# Changes to a minibinder against a Porcisia hertigi ACB domain protein

The target was an ACB (acyl-CoA-binding) domain-containing protein from Porcisia hertigi.

Target sequence: MSAADFNAALAYVRSLPKERSAKIDNNTKLKFYSLYKQATEGDVKGPRPWAVKVEARAKWDAWNSCKGMSSDDAKAAYVKTLVAVLKARGIQLKFGAKVPSKL

Starting minibinder, 92 residues: SLYDTILELIDAMDAEDPDKFYELIQELVADAGTSSEYFDKVGEILLEVLEVYIELNYDKFGGDRAKIEAEFDKKLAKATGFLLQNLVDFHD

Backbone model:
């Protein structure tokens, strides 16, 4: 997987309208988050939030599950995750081409 | 009342009933307009729940607040999974 493929996948996800991004299940959203953070910032930083911080703790735990993964491997996993999500919805992406604006 | 709902949240947490826990939380934050507002309000409520939980379990744990808080953390983690249906962010 190339850095261009990761940048294209990232741009695609960022361009999703809110009503379409809301249809993605929470575990898949956390997977995108964790791989993005691992790819761009490395291993998880800071202490594990208290359970009362429900969102922050879930995000921290997801990021922590990627600990030790290289930036290149995290980028590759991010792209594979997007491809799998779109394939389940009947959408095929060709990396290196313009990314569709619609999911 | 809010106190009565807090007691119901504690009962749902102790019973390991995440569906009931979710229902009660949704009643308290029904008017949250954004995901960020939702989780901020949830955090505030859960701190109130913690205060009541400590009071109710004080004698059971011999006044050891750290042990009560650790037990709360374990039970809360089991109860809050369905709240994550309100996540909207992928990168923040």
């Amino acid at each position: 997987m190339s850095a261009a493929d990761f940048n294209a996948a990232l741009a695609y996800v960022r361009s999703l309208p809110k009503e379409r991004s809301a249809k993605i299940d929470n575990n898949t959203k956390l997977k995108f988050y964790s791989l993005y953070k691992q790819a761009t910032e490395g291993d998880v930083k800071g202490p594990r939030p208290w359970a009362v911080k429900v969102e922050a703790r879930a995000k921290w735990d997801a990021w922590n599950s990627c600990k030790g993964m290289s930036s290149d491997d995290a980028k590759a996993a991010y792209v594979k995750t997007l491809v799998a999500v779109l394939k389940a919805r009947g959408i095929q992406l060709k990396f290196g081409a313009k990314v569709p604006s619609k999911l | 009342s809010l106190y009565d709902t807090i007691l119901e949240l504690i009962d749902a947490m102790d019973a390991e009933d995440p569906d009931k826990f979710y229902e009660l939380i949704q009643e308290l934050v029904a008017d949250a307009g954004t995901s960020s507002e939702y989780f901020d309000k949830v955090g505030e409520i859960l701190l109130e729940v913690l205060e009541v939980y400590i009071e109710l379990n004080y004698d059971k744990f011999g006044g050891d607040r750290a042990k009560i808080e650790a037990e709360f953390d374990k039970k809360l983690a089991k109860a809050t999974g369905f709240l994550l249906q309100n996540l909207v962010d992928f990168h923040d």

The target site comprised a helical surface, including V13, K29, F32, Y33 and Y78, and the W50–K53 loop with the helix following it. All structures and binding effects were computed, and none was tested experimentally. Each variant was compared with the reference, the best design up to that point.

## V42L/L87K/F90R

Computationally, V42L/L87K/F90R bound less favorably than the starting design. In the binder's C-terminal tail, F90 had nestled among target V13, S21, I24, K29 and F32, whereas arginine only grazed target Y33. L87K also lost a backbone hydrogen bond to target K29. These losses probably outweighed binder L42's closer contact with target V54.

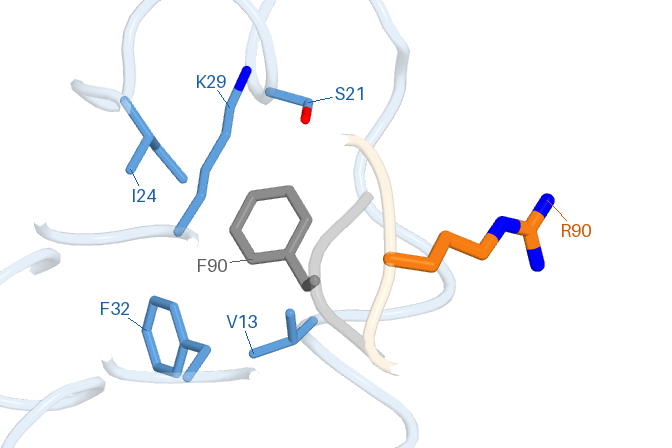
F90R, with the old side chain gray, the new one orange, and target V13, S21, I24, K29 and F32 blue. Here and below, any dashes link polar atoms that lie close in one sampled model; only those that persist from model to model count as bonds in the text.

## E69L/D89E/F90L

Introducing E69L/D89E/F90L greatly decreased predicted affinity. The smaller leucine at binder position 90 still met target K29 and F32, but lost the ring's other contacts and the backbone hydrogen bond to target Y33. E69L removed a contact with target W50.

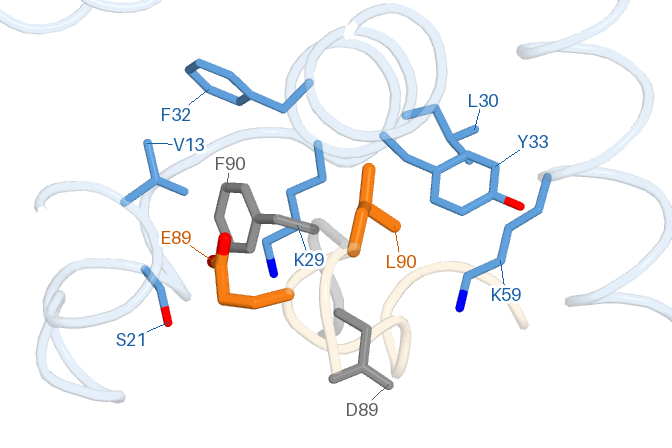
F90L and D89E near target V13, S21, K29, F32, Y33 and K59.

## L47E/Q85N/N86H

Against the reference, L47E/Q85N/N86H was predicted to bind better, and it became the new reference. On binder helix 4, N85 hydrogen-bonded to target N26, which the longer glutamine had only brushed. Binder E47 kept the contact with target V52, and binder H86 had no stable partner. The new bond may have helped, but its effect was not isolated.

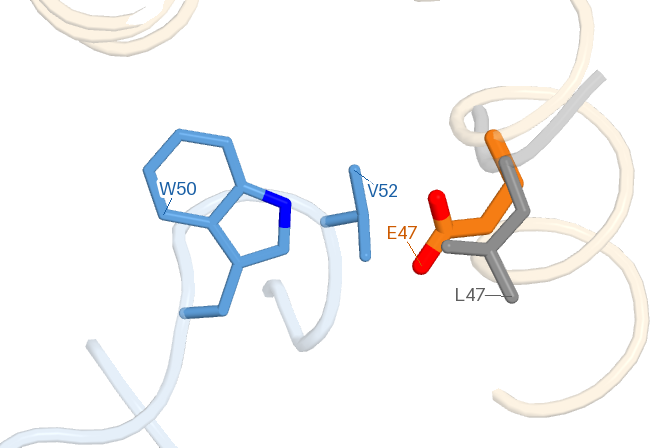
L47E beside target W50 and V52.

## F39L/F72L/F90L

The binder carrying F39L/F72L/F90L was computed to bind far less favorably and could not be placed reliably. Binder F39, on helix 3, had rested against target V54 and E55. Shrinking it along with binder F90 plausibly loosened two parts of the interface at once.

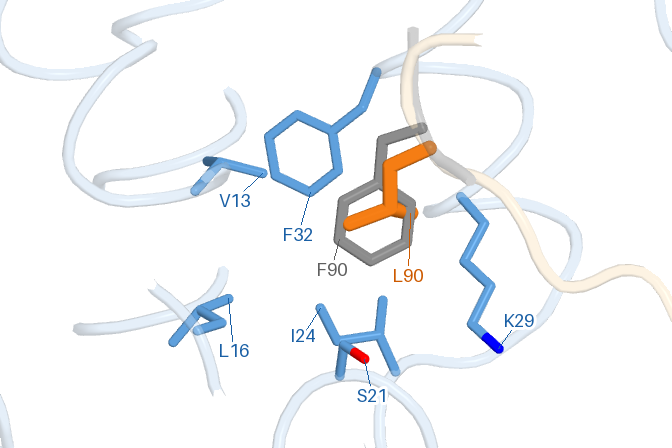
F90L with target V13, L16, S21, I24, K29 and F32.

## F39L/L46K/E69Q

Introducing F39L/L46K/E69Q sharply lowered predicted affinity and left the binding geometry uncertain. Binder L46 had lain against target V52, a nonpolar neighbor that probably suited a charged lysine poorly. The other changes altered residues facing target V54 and W50.

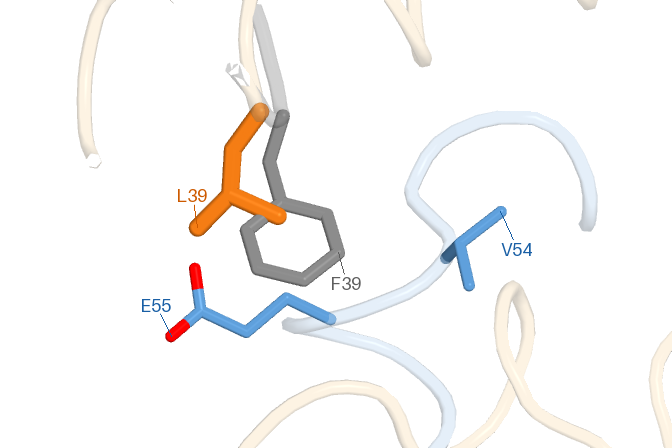
F39L near target V54 and E55, with the variant overlaid on the earlier design's pose.

## G43E/R65E/A70K

G43E/R65E/A70K improved on the reference in modeled binding and replaced it. Where glycine had offered no side chain on helix 3, binder E43 reached target V52 and formed a salt bridge with target K53. Binder L76 regained contact with target V52 as binder E47 lost it. Neither of the other changed positions steadily touched the target, making G43E the likeliest contributor, though it was not tried alone.

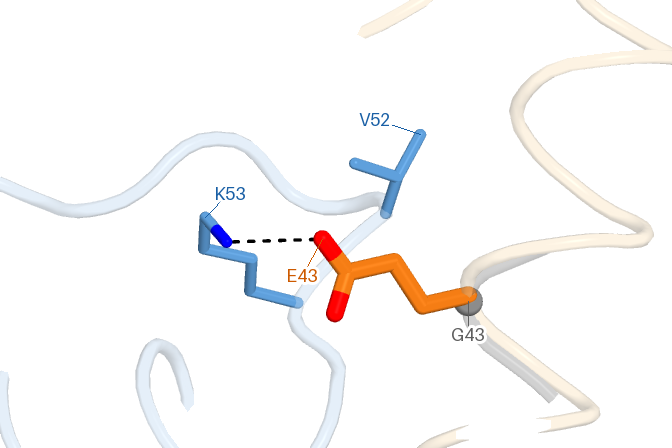
G43E beside target V52 and K53.

## D73N/L76E/L87F

Computationally, D73N/L76E/L87F bound much less favorably, with no dependable placement. On binder helix 4, D73 had paired with target R57, and L76 had covered target A51 and V52. Neutralizing the first and charging the second may have spoiled both matches.

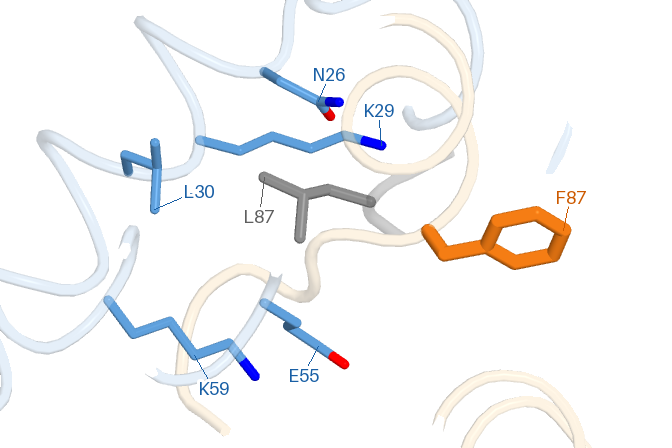
L87F with target N26, K29, L30, E55 and K59.

## E48S/K60E/A79M

Introducing E48S/K60E/A79M left predicted affinity about the same, so the reference stayed. None of these binder positions had a lasting target contact before or after, and gains and losses around the target loop apparently balanced out.

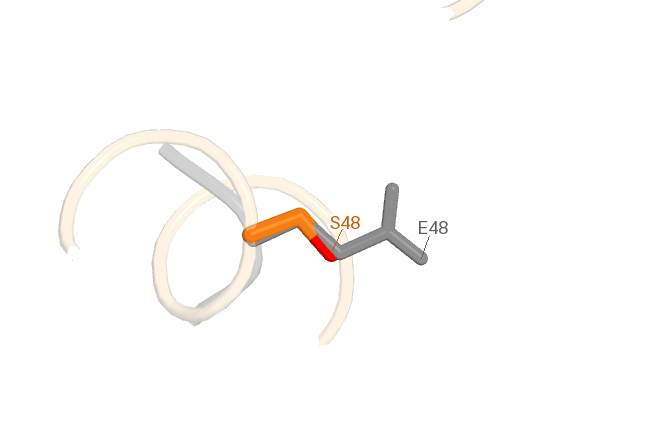
E48S, with no target residue near enough to draw.

## D73L/L87S/V88R

Relative to the reference, D73L/L87S/V88R was predicted to be far worse, and its position on the target was unresolved. Leucine could not replace binder D73's salt bridge, while serine offered little of the nonpolar surface that binder L87 had presented to target L30. Either could have contributed.

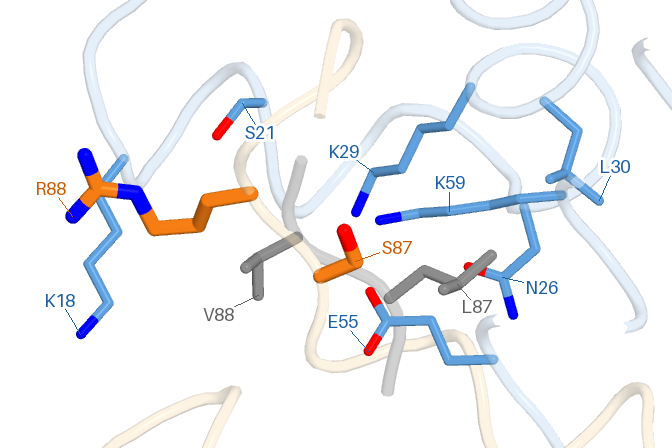
L87S and V88R near target K18, N26, K29, L30 and E55.

## I25M/V49M/D89P

In the model, I25M/V49M/D89P bound far less favorably, despite removing binder D89's negative charge from beside target E55. Neither methionine engaged the target, and binder E43 lost contact with target V52. The contacts did not explain so large a drop, although proline may have constrained the tail.

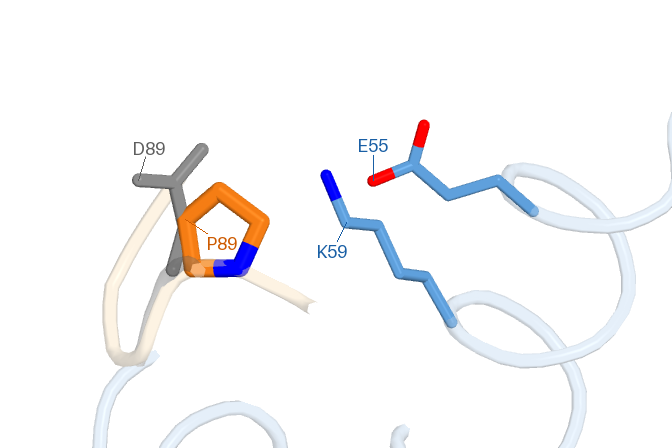
D89P beside target E55 and K59.

## E69D/L84M/H91R

Introducing E69D/L84M/H91R greatly reduced expected affinity. Binder H91 had sat among target L10, V13, Y36 and Y78, hydrogen-bonding to the last; arginine lay against target R14 instead. The shorter binder D69 lost target W50. Binder M84's added backbone hydrogen bond to target N26 apparently could not compensate.

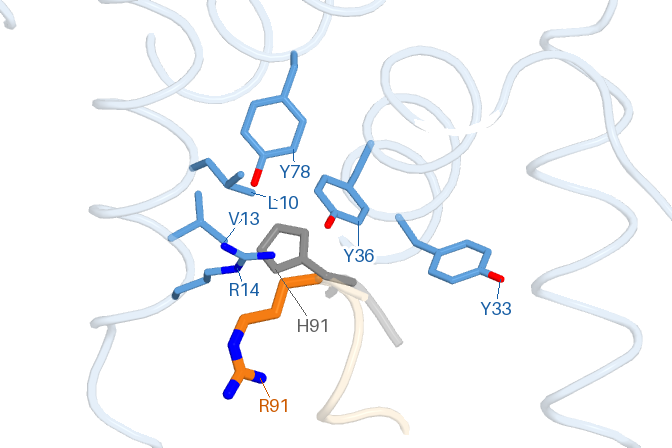
H91R with target L10, V13, R14, Y33, Y36 and Y78.

## L84I/N85S/F90W

L84I/N85S/F90W fell far below the reference in predicted binding and yielded no trustworthy arrangement. Tryptophan may have been too bulky for binder F90's pocket, and β-branched isoleucine may have fitted poorly where binder L84 had met target N26, V54 and A58.

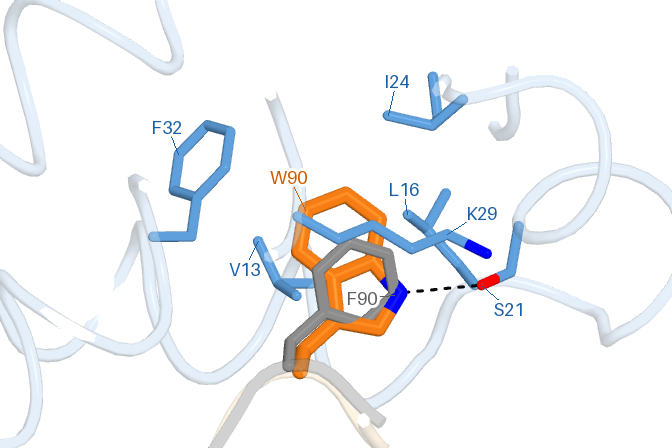
F90W with target V13, L16, S21, I24, K29 and F32.

## L46M/G81Q/V88Y

Computationally, L46M/G81Q/V88Y bound less favorably. Binder M46 still touched target V52, Q81 gained a backbone hydrogen bond to target N26, and Y88 reached target K18 and A22. However, binder F39, D73 and L76 lost interactions with target V54, A51 and V52, respectively, suggesting that the new contacts were worth less than the old.

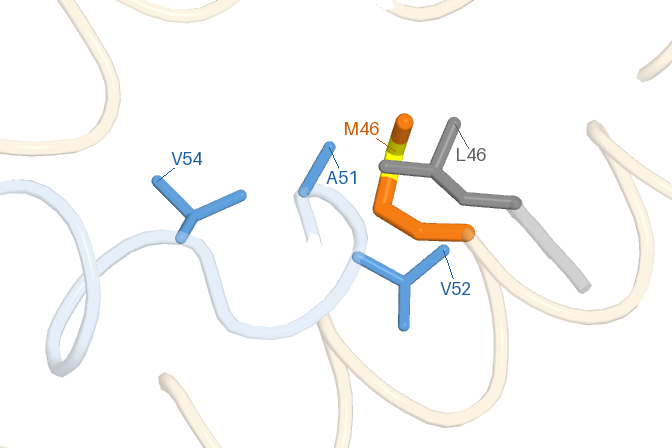
L46M beside target A51, V52 and V54.

## E43Q/D73K/L83M

Introducing E43Q/D73K/L83M cut predicted affinity steeply, and no reliable complex emerged. The changes removed the acidic partners of target K53 and R57, and the lysine probably added repulsion near the latter.

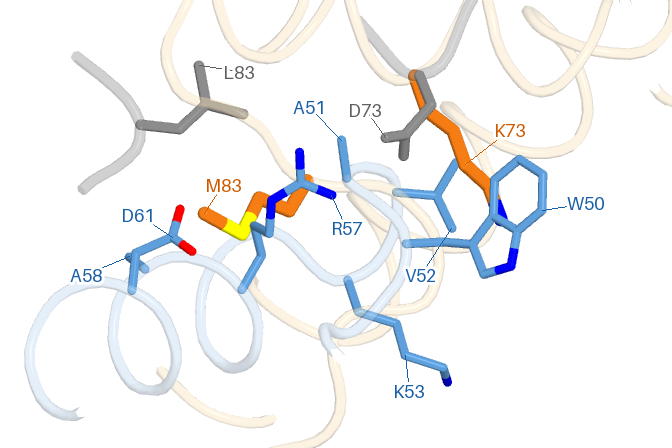
D73K and L83M near target W50, A51, K53 and R57, with the variant overlaid on the earlier design's pose.

## L76V/A77G/L83F

Against the reference, L76V/A77G/L83F was modeled as far worse. The shorter binder V76 kept target A51 but lost target V52. Binder F83 still met target V54, but binder F39 and L84 no longer did. The ring may have crowded them, and glycine may have destabilized helix 4.

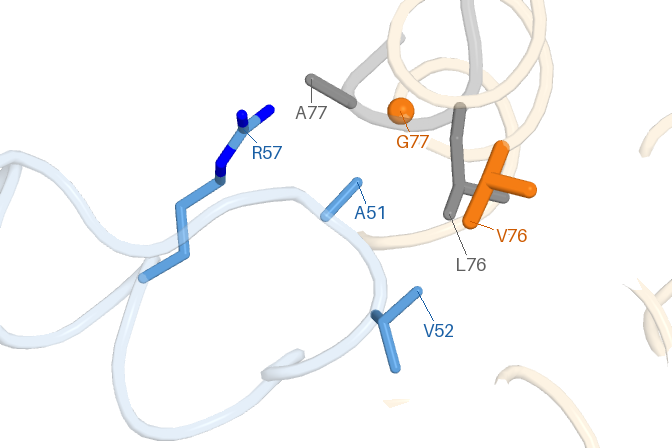
L76V and A77G beside target A51, V52 and R57.

## F39P/D73E/T80S

The binder carrying F39P/D73E/T80S was computed to bind much less favorably. Binder E73 retained the salt bridge to target R57 but not the hydrogen bond to target A51's backbone, suggesting that length mattered as well as charge. F39P and T80S both gave up close contact with target V54.

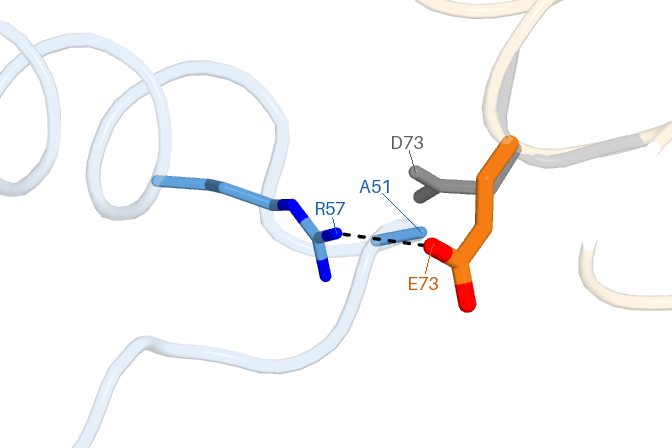
D73E near target A51 and R57, with the old binder overlaid on the new pose.

## The changes carried forward

The best design overall carried G43E/L47E/R65E/A70K/Q85N/N86H. It was predicted to bind far better than the start, with a confidently modeled interface.

Final sequence: SLYDTILELIDAMDAEDPDKFYELIQELVADAGTSSEYFDKVEEILEEVLEVYIELNYDKFGGDEAKIEKEFDKKLAKATGFLLNHLVDFHD

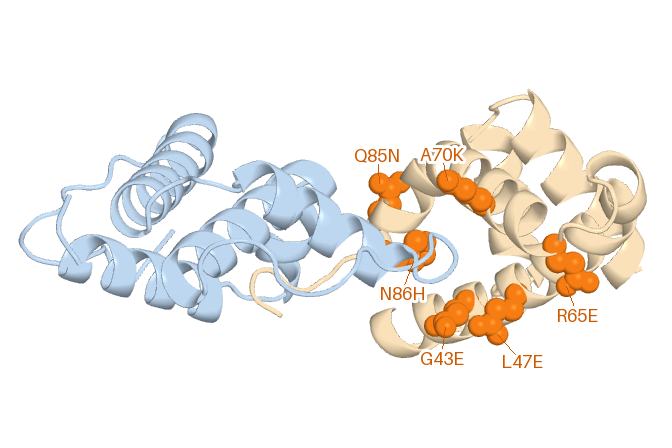
The final complex, with the target pale blue, the binder pale orange and side chains differing from the start as orange spheres.

## What the predictions favored

Because changes came in groups, preferences at single positions remained inferences. Around the target loop, the predictions favored nonpolar cover: binder L46 and L76 on target V52, and binder F39, L83 and L84, with T80, on target V54. Acidic binder residues completed this patch, with E43 pairing with target K53, E69 touching target W50, and the short D73 engaging both target R57 and the backbone of target A51.

In the binder's tail, the predictions favored leucine at 87 against target L30, phenylalanine at 90 near target V13 and F32, and histidine at 91 bonded to target Y78. They disfavored variants that resized binder F90, replaced binder D73, put charges at binder positions 46, 76, 87 or 90, introduced proline at the interface, or gained peripheral contacts while losing central ones.